# Antibody swaps against an Nlp family transcriptional regulator

Target, a gammaproteobacterial Nlp family transcriptional regulator (residues unprefixed): MSKQKAHSNQDWHRQDVLAEIRKKGVSLAELGRHHGYENPTTLYNVFKAPYPKVEKIIAEFLGTKPEAIWPSRYVNKGVSKFSTTTVSTQQQVA

Starting antibody Fv (heavy chain H:, light chain L:, each numbered sequentially): VH: EVQLQQSGAELVRPGASVKLSCTASGFTITEYTMHWVKQRPEQGLEWIGRIDLEKGDIRYAPKFQDKATITADTSSNTAYLQLSSLTSEDTAVYYCTRSLYGPPNTLFYWGQGTTLTVSS VL: DIQMTQTTSSLSASLGDRVTISCRASQDISDKLNWYQQKPDGTVKLLIYYSYLLKSGVPSRFSGSGSGTDYSLTISNLEQEDIATYFCQQGYSYPVTFGGGTKLEIK

Modelled complex:
């Protein structure tokens, strides 16, 4: 067994995620409001299905990567490189 | 570990153009917003603009609208800042940074900076 | 554009001191205020975001407070490694703007 490997069992339990957030003095609902999420039920959906934006918010707050918390959701992430040419023109002023 | 590795120092003549690069490791640039920030000696920090490849959204500060062009190449995981019609006012250190898309626009990770010198 | 003002450009303090650095926005920015540390070698790191949230790995002697237009960064138990320039930045609206910086020196 070359690593701590199980299927989705490698994902953090939701209570562990919530506890780590609370240890830093905030709730998940509060963290979500800082990022414009007013409805707490919306944020809790991160535990039910992939929700990349909320995953990133939580991971940045905890000082890690989304794939460290939810490895089952990022199976193919590290292998994809796409060739895309993006041409930018100055069309919009902030 | 998240890293932003910027290209080396540049010495260029007035009127020329330059293209600065910022290569990301530890993440894929299509999943975050990449920003550029200018710092002249004793002038503080100025936001140039940002690119978000997923949203297809590029935005510039008004004073850089005709000076800067931000692009990216997903195959090399690299963002670019092109500066045109260089003058002595463009002599500065340029930083690339990463954020999530939109407010609160927190620049969570910073590259080491690239020194650009425009000299006649 | 939202103007960010740090009225103190330079600050001198002794090791172990508590220092407070102020930042004022020209309009309400709804706590979308970030603090950065720039070391003398040019390295920039995020310290605090959303007015009071400490970035993981930043020492707890750093704290942020404020609301509306008035924000502050507090450093308790000042250490030698805290020699740096400190910048505030609003992320409420575009263009993103920074304060002029406060240079902290140890006397």
């Amino acid at each position: 067994m070359s690593k701590q490997k199980a299927h989705s069992n490698q994902d953090w339990h939701r209570q562990d995620v919530l506890a780590e957030i609370r240890k830093k003095g905030v709730s998940l609902a509060e963290l979500g409001r800082h990022h414009g999420y007013e409805n707490p039920t919306t944020l809790y959906n991160v535990f039910k299905a992939p929700y990349p934006k909320v995953e990133k918010i939580i991971a940045e707050f905890l000082g890690t990567k989304p794939e460290a918390i939810w490895p089952s959701r990022y199976v193919n992430k590290g292998v994809s490189k796409f060739s895309t040419t993006t041409v930018s023109t100055q069309q919009q002023v902030a | 570990e998240v890293q932003l590795q910027q290209s080396g120092a540049e010495l260029v003549r007035p009127g020329a153009s330059v293209k600065l690069s910022c290569t990301a490791s530890g993440f894929t640039i299509t999943e975050y917003t990449m920003h550029w920030v200018k710092q002249r000696p004793e002038q503080g920090l100025e936001w140039i603009g940002r690119i978000d490849l997923e949203k297809g959204d590029i935005r510039y500060a008004p004073k850089f609208q005709d000076k800067a062009t931000i692009t990216a190449d997903t195959s090399s995981n690299t963002a670019y800042l092109q500066l045109s019609s260089l003058t002595s006012e463009d002599t500065a250190v340029y930083y690339c940074t990463r954020s999530l898309y939109g407010p609160p626009n927190t620049l969570f990770y910073w590259g080491q900076g690239t020194t650009l010198t425009v000299s006649s | 554009d939202i103007q960010m003002t740090q009225t103190t450009s330079s600050l001198s303090a002794s090791l172990g001191d508590r220092v407070t650095i102020s930042c004022r926005a020209s309009q309400d920015i709804s706590d979308k205020l970030n603090w950065y540390q720039q070391k003398p070698d040019g390295t920039v790191k995020l310290l605090i975001y959303y007015s009071y949230l400490l970035k993981s790995g930043v020492p707890s002697r750093f704290s942020g407070s404020g609301s509306g237009t008035d924000y502050s960064l507090t450093i308790s138990n000042l250490e030698q490694e805290d020699i740096a320039t400190y910048f505030c930045q609003q992320g409420y609206s575009y263009p993103v703007t920074f304060g002029g910086g406060t240079k902290l020196e140890i006397k």

None of these antibodies has been made or assayed, so every structure and effect on binding is a prediction.

## The heavy CDR3 and its neighbors

Problem: H:Leu100 rests against the target's Lys56, Ile57 and Glu60, and H:Pro104 against His35. How does H:L100Y/H:P104F compare with the parent, the best design so far?

Solution: The mutant underperforms badly in silico and has no reliable docking arrangement. Two aromatic rings may be too bulky here. The parent changes only when a mutant outperforms it, so the starting design stays.

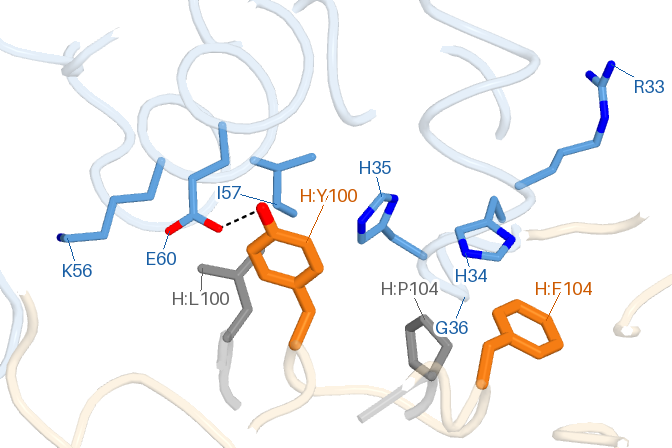
H:L100Y/H:P104F near target His35, Lys56, Ile57 and Glu60, with old side chains gray, new ones orange and target residues blue. Here and below, any dashes link polar atoms that lie close in one sampled model; the text follows the consensus of the predictions, so the two can differ.

Problem: L:Tyr49, in the framework, grazes Phe61, while H:Leu100 sits on the helix bearing Ile57. What does H:L100P/L:Y49K do?

Solution: It underperforms by a wide margin in silico, with no dependable pose. Proline may distort the loop, or lysine may suit the nonpolar Phe61 poorly.

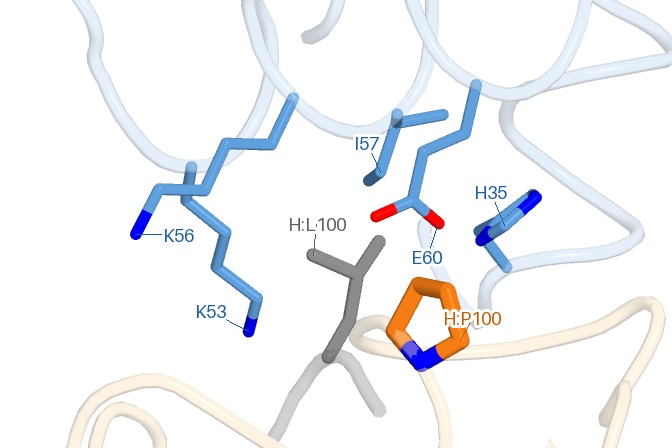
H:L100P beside target Lys56, Ile57 and Glu60.

Problem: L:Leu53, in CDR2, lies against His34 and Phe61. How does H:L100F/L:L53I fare, replacing both this leucine and the one on Ile57?

Solution: In silico it severely underperforms, and its placement is uncertain. Both swaps remain hydrophobic, so shape probably matters at one site or both.

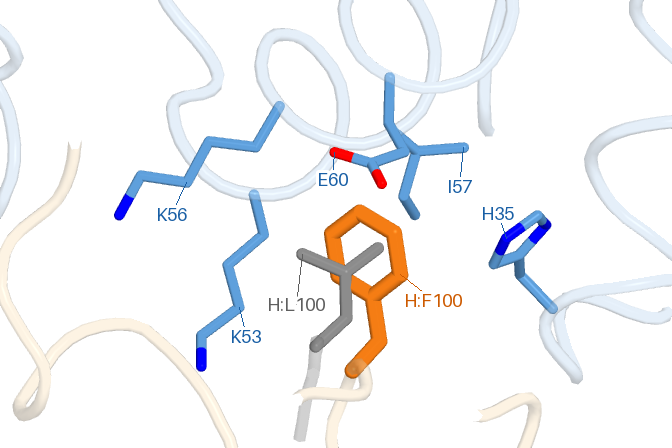
H:L100F beside target Lys56, Ile57 and Glu60.

Problem: H:Phe108, in CDR3, leans on Glu60, and L:Tyr50, in CDR2, on His34. What follows from H:F108H/L:Y50N?

Solution: This mutant underperforms in silico. Both contacts survive, and H:Tyr101 settles against Lys53. The smaller, more polar replacements may bury less surface.

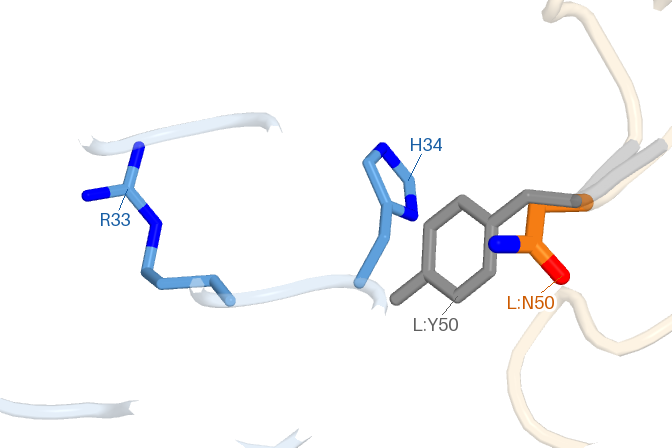
L:Y50N near target Arg33 and His34.

## The heavy CDR1 and surrounding loops

Problem: The backbone of H:Gly26 hydrogen-bonds to Lys65, and H:Tyr32 lies against Lys56. What is the effect of H:G26A/H:Y32F?

Solution: The pair underperforms heavily in silico, leaving no trustworthy pose. The tyrosine hydroxyl or glycine's flexibility may matter, but the starting contacts do not explain so large a drop.

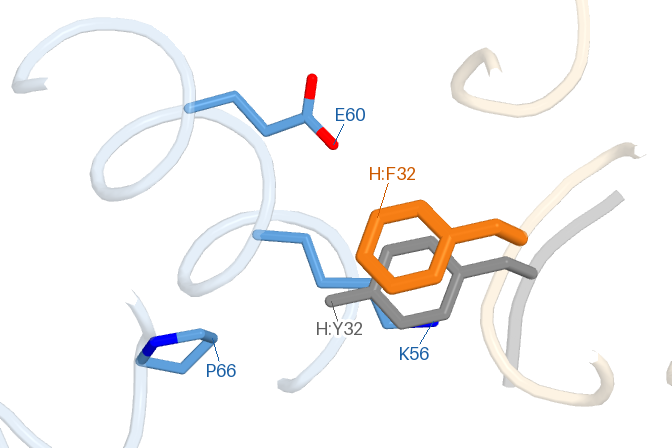
H:Y32F near target Lys56, Glu60 and Pro66.

Problem: H:Tyr101 brushes Lys53, and L:Leu53 covers His34 and Phe61. How does H:Y101T/L:L53A compare?

Solution: It greatly underperforms in silico. H:Thr101 still brushes Lys53, but L:Ala53 only skims Phe61. The antibody shifts, losing heavy-chain contacts with Val93 and Ala94 in the target's tail, while L:Tyr49 gains Phe61 and L:Tyr50 gains Leu31 and His35. Alanine is probably too short to fill leucine's place.

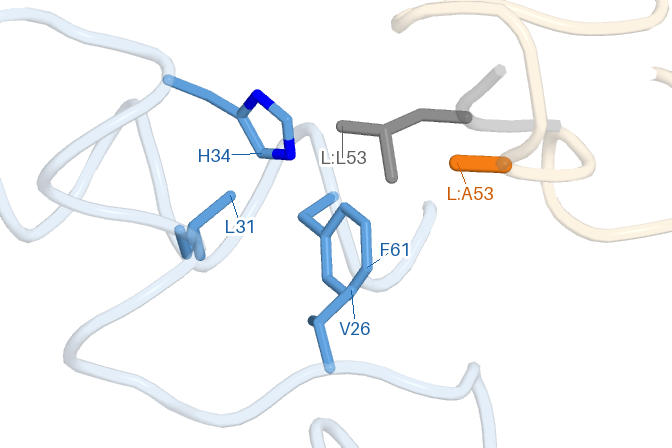
L:L53A among target Val26, Leu31, His34 and Phe61.

Problem: With H:Tyr32 on Lys56 and L:Leu53 on His34 and Phe61, what comes of H:Y32A/L:L53D?

Solution: The mutant underperforms sharply in silico and cannot be placed reliably. Losing a ring and putting a charge beside Phe61 could each be costly.

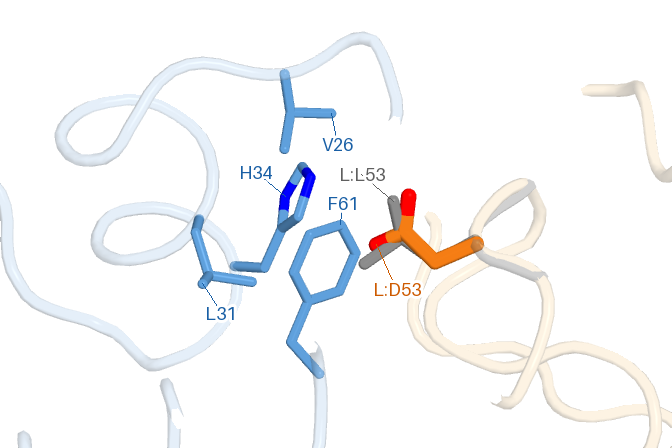
L:L53D overlaid on the parent's pose, near target Val26, Leu31, His34 and Phe61.

Problem: H:Arg59, in CDR2, touches Ala94, and H:Leu100 touches Lys56, Ile57 and Glu60. What does H:R59Y/H:L100N do?

Solution: In silico it underperforms by a long way, without a settled pose. Polar asparagine is plausibly a poor partner for Ile57, though the other swap may contribute.

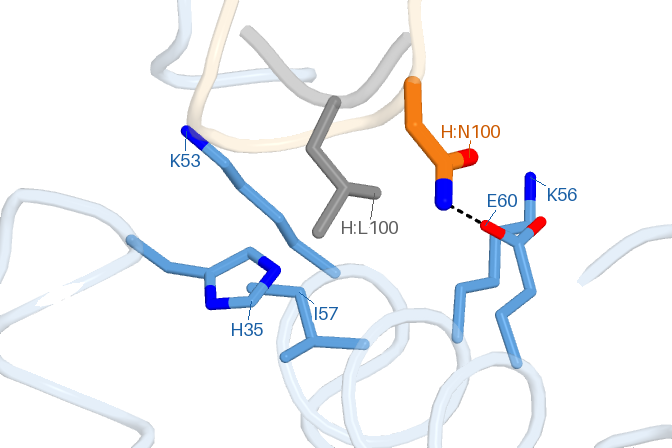
H:L100N beside target Lys56, Ile57 and Glu60.

Problem: H:Gly26 bonds to Lys65 through its backbone, and H:Arg59 meets Ala94. How does H:G26T/H:R59T fare?

Solution: It roughly matches the parent in silico and is not carried forward. H:Thr26 only grazes Lys65, and H:Thr59 has no lasting contact. Both original contacts therefore seem dispensable, which casts suspicion on the tyrosine swap in H:G26A/H:Y32F.

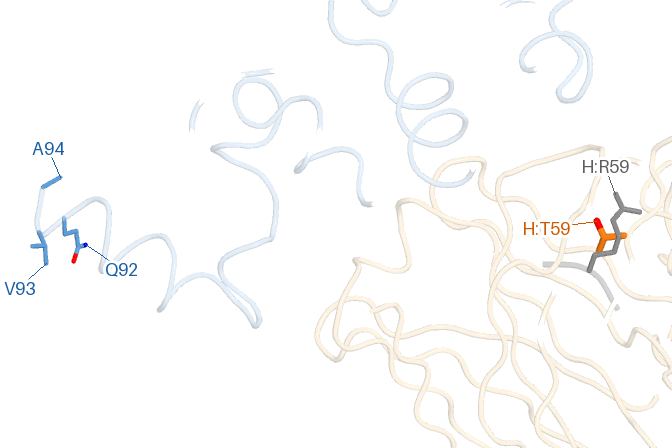
H:R59T near target Gln92, Val93 and Ala94.

Problem: H:Arg98, in CDR3, forms a salt bridge with Glu60, near where H:Tyr32 meets Lys56. What follows from H:Y32D/H:R98Y?

Solution: A large drop follows: the mutant underperforms in silico and has no credible pose. Removing a positive charge and adding a negative one near Glu60 probably upsets the charge pairing.

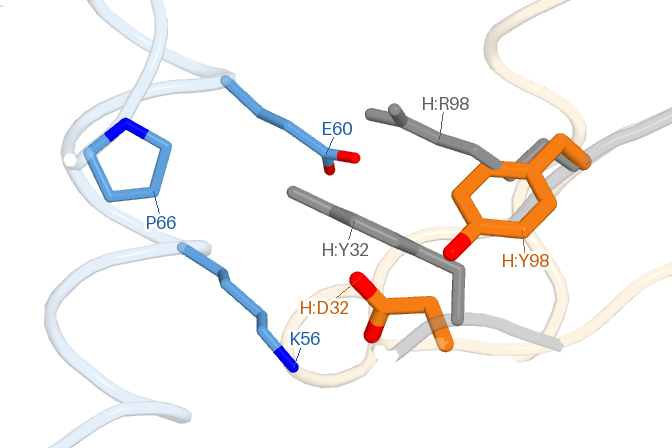
H:Y32D/H:R98Y overlaid on the parent's pose, near target Lys56, Glu60 and Pro66.

## Contacts around His34, His35 and the tail

Problem: L:Tyr50 rests on His34, and L:Tyr94, in CDR3, on Ala94. How does L:Y50R/L:Y94L compare?

Solution: The parent stays, since this mutant underperforms in silico. L:Arg50 keeps His34, L:Leu94 makes no stable contact, and the pose shifts, costing heavy-chain contacts with the tail. As with asparagine, a missing ring at L:50 may be responsible.

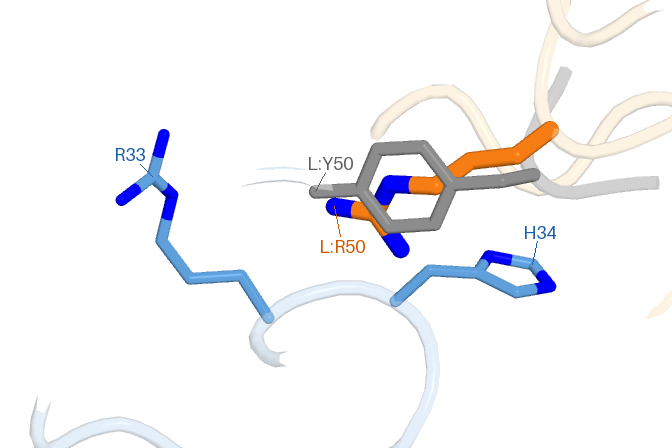
L:Y50R near target Arg33 and His34.

Problem: H:Gly26 hydrogen-bonds to Lys65, and H:Pro104 sits against His35. What is the effect of H:G26L/H:P104A?

Solution: It underperforms in silico. Neither new residue holds a contact, and the antibody moves. H:Leu100 and H:Tyr101 reach His35, and the latter also meets Lys53, but H:Glu31 loses its backbone bond to Lys56, H:Tyr32 leaves that lysine and H:Arg59 leaves Ala94. Proline may help hold the loop in register.

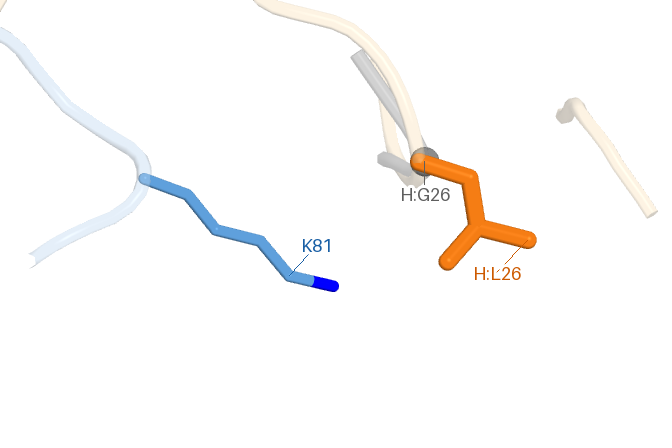
H:G26L near target Lys81, with the parent overlaid on the mutant's pose.

## The Lys56 helix and the light-chain flank

Problem: H:Tyr32 and H:Leu100 both contact Lys56, and the leucine also reaches Ile57 and Glu60. What does H:Y32H/H:L100F do?

Solution: The mutant markedly underperforms in silico, with no reliable pose. Histidine offers a smaller ring and phenylalanine more bulk, so either may spoil the fit.

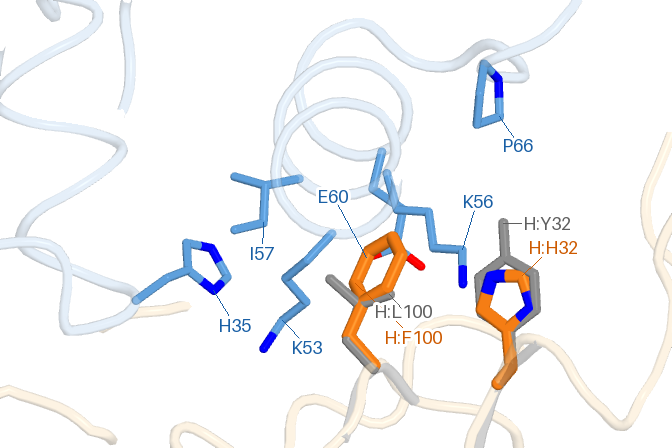
H:Y32H/H:L100F overlaid on the parent's pose, near target Lys56, Ile57 and Glu60.

Problem: L:Tyr49 grazes Phe61, and L:Tyr94 touches Ala94. How does L:Y49L/L:Y94P fare?

Solution: It outperforms the parent in silico and takes its place. Neither new residue keeps a steady target contact. However, L:Tyr50 now lies against Leu31 and His35 and hydrogen-bonds to His35, while H:Arg59 loses Ala94 and L:Leu53 loses His34. The benefit looks indirect, perhaps through better seating of L:Tyr50, and cannot be assigned to either swap alone.

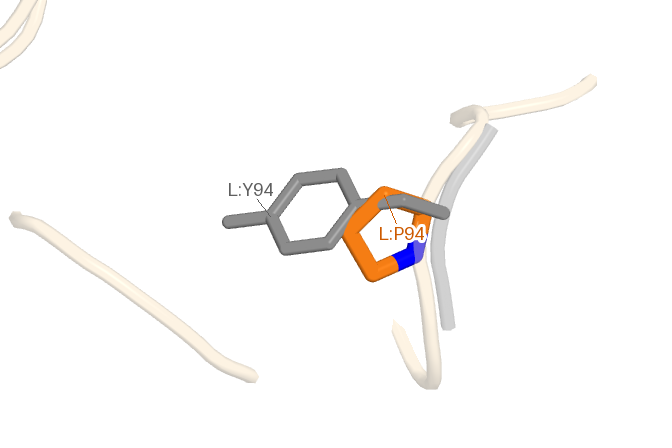
L:Y94P, with the parent overlaid on the mutant's pose and no target residue close enough to draw.

Problem: H:Glu31, in CDR1, now touches Val79 and holds Lys56 through packing, a salt bridge and a backbone hydrogen bond. H:Leu100 still covers Lys56, Ile57 and Glu60. What comes of H:E31D/H:L100A?

Solution: In silico it underperforms the new parent badly, and its docking is uncertain. Both side chains shorten, so aspartate may miss Lys56 and alanine may leave a gap over Ile57.

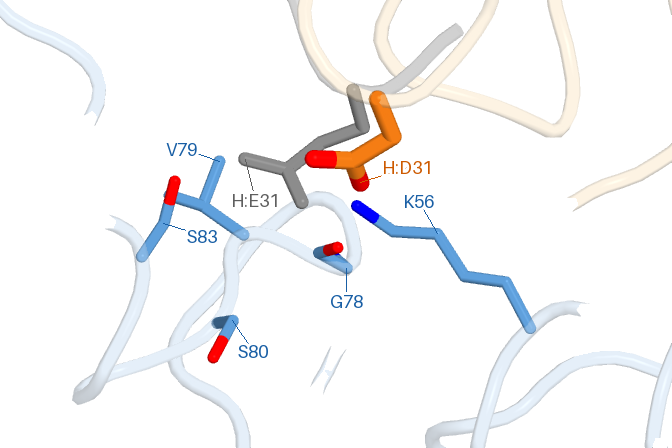
H:E31D overlaid on the parent's pose, near target Lys56, Val79 and Ser83.

Problem: H:Thr28, in CDR1, hydrogen-bonds to the Lys77 backbone and touches Val79, while H:Tyr32 rests on Lys56. How does H:T28E/H:Y32R compare?

Solution: This pair underperforms steeply in silico and yields no dependable pose. Arginine may repel Lys56, and glutamate lacks threonine's hydrogen-donating hydroxyl.

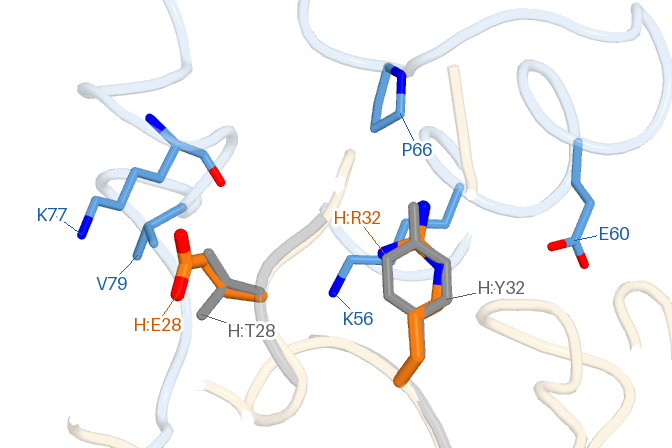
H:T28E/H:Y32R overlaid on the parent's pose, near target Lys56, Lys77 and Val79.

Problem: H:Thr106, in CDR3, has no stable target contact, and L:Ser56, in CDR2, hydrogen-bonds to Lys24. What does H:T106I/L:S56V do?

Solution: The mutant outperforms the parent in silico and is carried forward. L:Val56 trades the hydrogen bond for packing against Lys24, plausibly along its hydrocarbon stem. H:Ile106 still makes no steady contact, though it could support its loop. Their separate contributions are unknown.

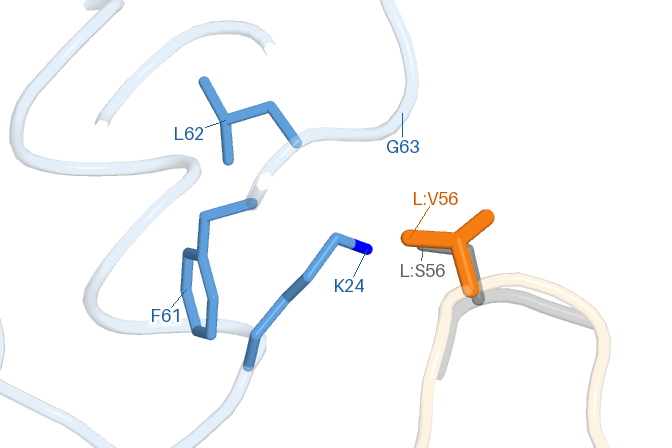
L:S56V near target Lys24, Phe61, Leu62 and Gly63.

## The whole interface

The best design carries H:T106I/L:Y49L/L:S56V/L:Y94P. It far outperforms the starting antibody in silico, and its interface is predicted with confidence.

Final sequence: VH: EVQLQQSGAELVRPGASVKLSCTASGFTITEYTMHWVKQRPEQGLEWIGRIDLEKGDIRYAPKFQDKATITADTSSNTAYLQLSSLTSEDTAVYYCTRSLYGPPNILFYWGQGTTLTVSS VL: DIQMTQTTSSLSASLGDRVTISCRASQDISDKLNWYQQKPDGTVKLLILYSYLLKVGVPSRFSGSGSGTDYSLTISNLEQEDIATYFCQQGYSPPVTFGGGTKLEIK

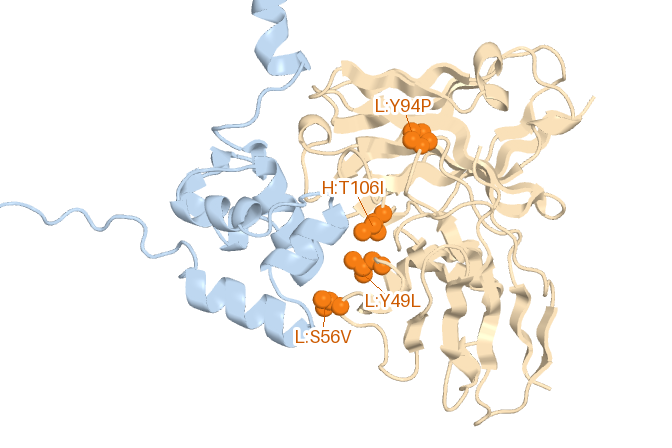
The final complex, with the target pale blue, the antibody pale orange and side chains that differ from the start as orange spheres.

Because every mutant pairs two swaps, preferences at single positions are inferences. On the helix bearing Lys56, Ile57 and Glu60, the predictions favor a medium-sized aliphatic residue, H:Leu100, and the ring of H:Tyr32. Complementary charges flank them: H:Glu31 for Lys56 and H:Arg98 for Glu60. H:Phe108 adds packing on Glu60, and H:Thr28 links to Lys77 and Val79.

Around Leu31, His34, His35 and Phe61, they favor a hydrogen-bonding aromatic at L:Tyr50, leucine at L:53 and proline at H:104. A small hydrophobic residue at L:56 appears to suit Lys24.

The predictions argue against replacing H:Leu100 or H:Tyr32, even conservatively, against shrinking or charging L:Leu53, and against removing the L:Tyr50 ring. Contacts with the tail at Val93 and Ala94 appear expendable, since the best design does without them.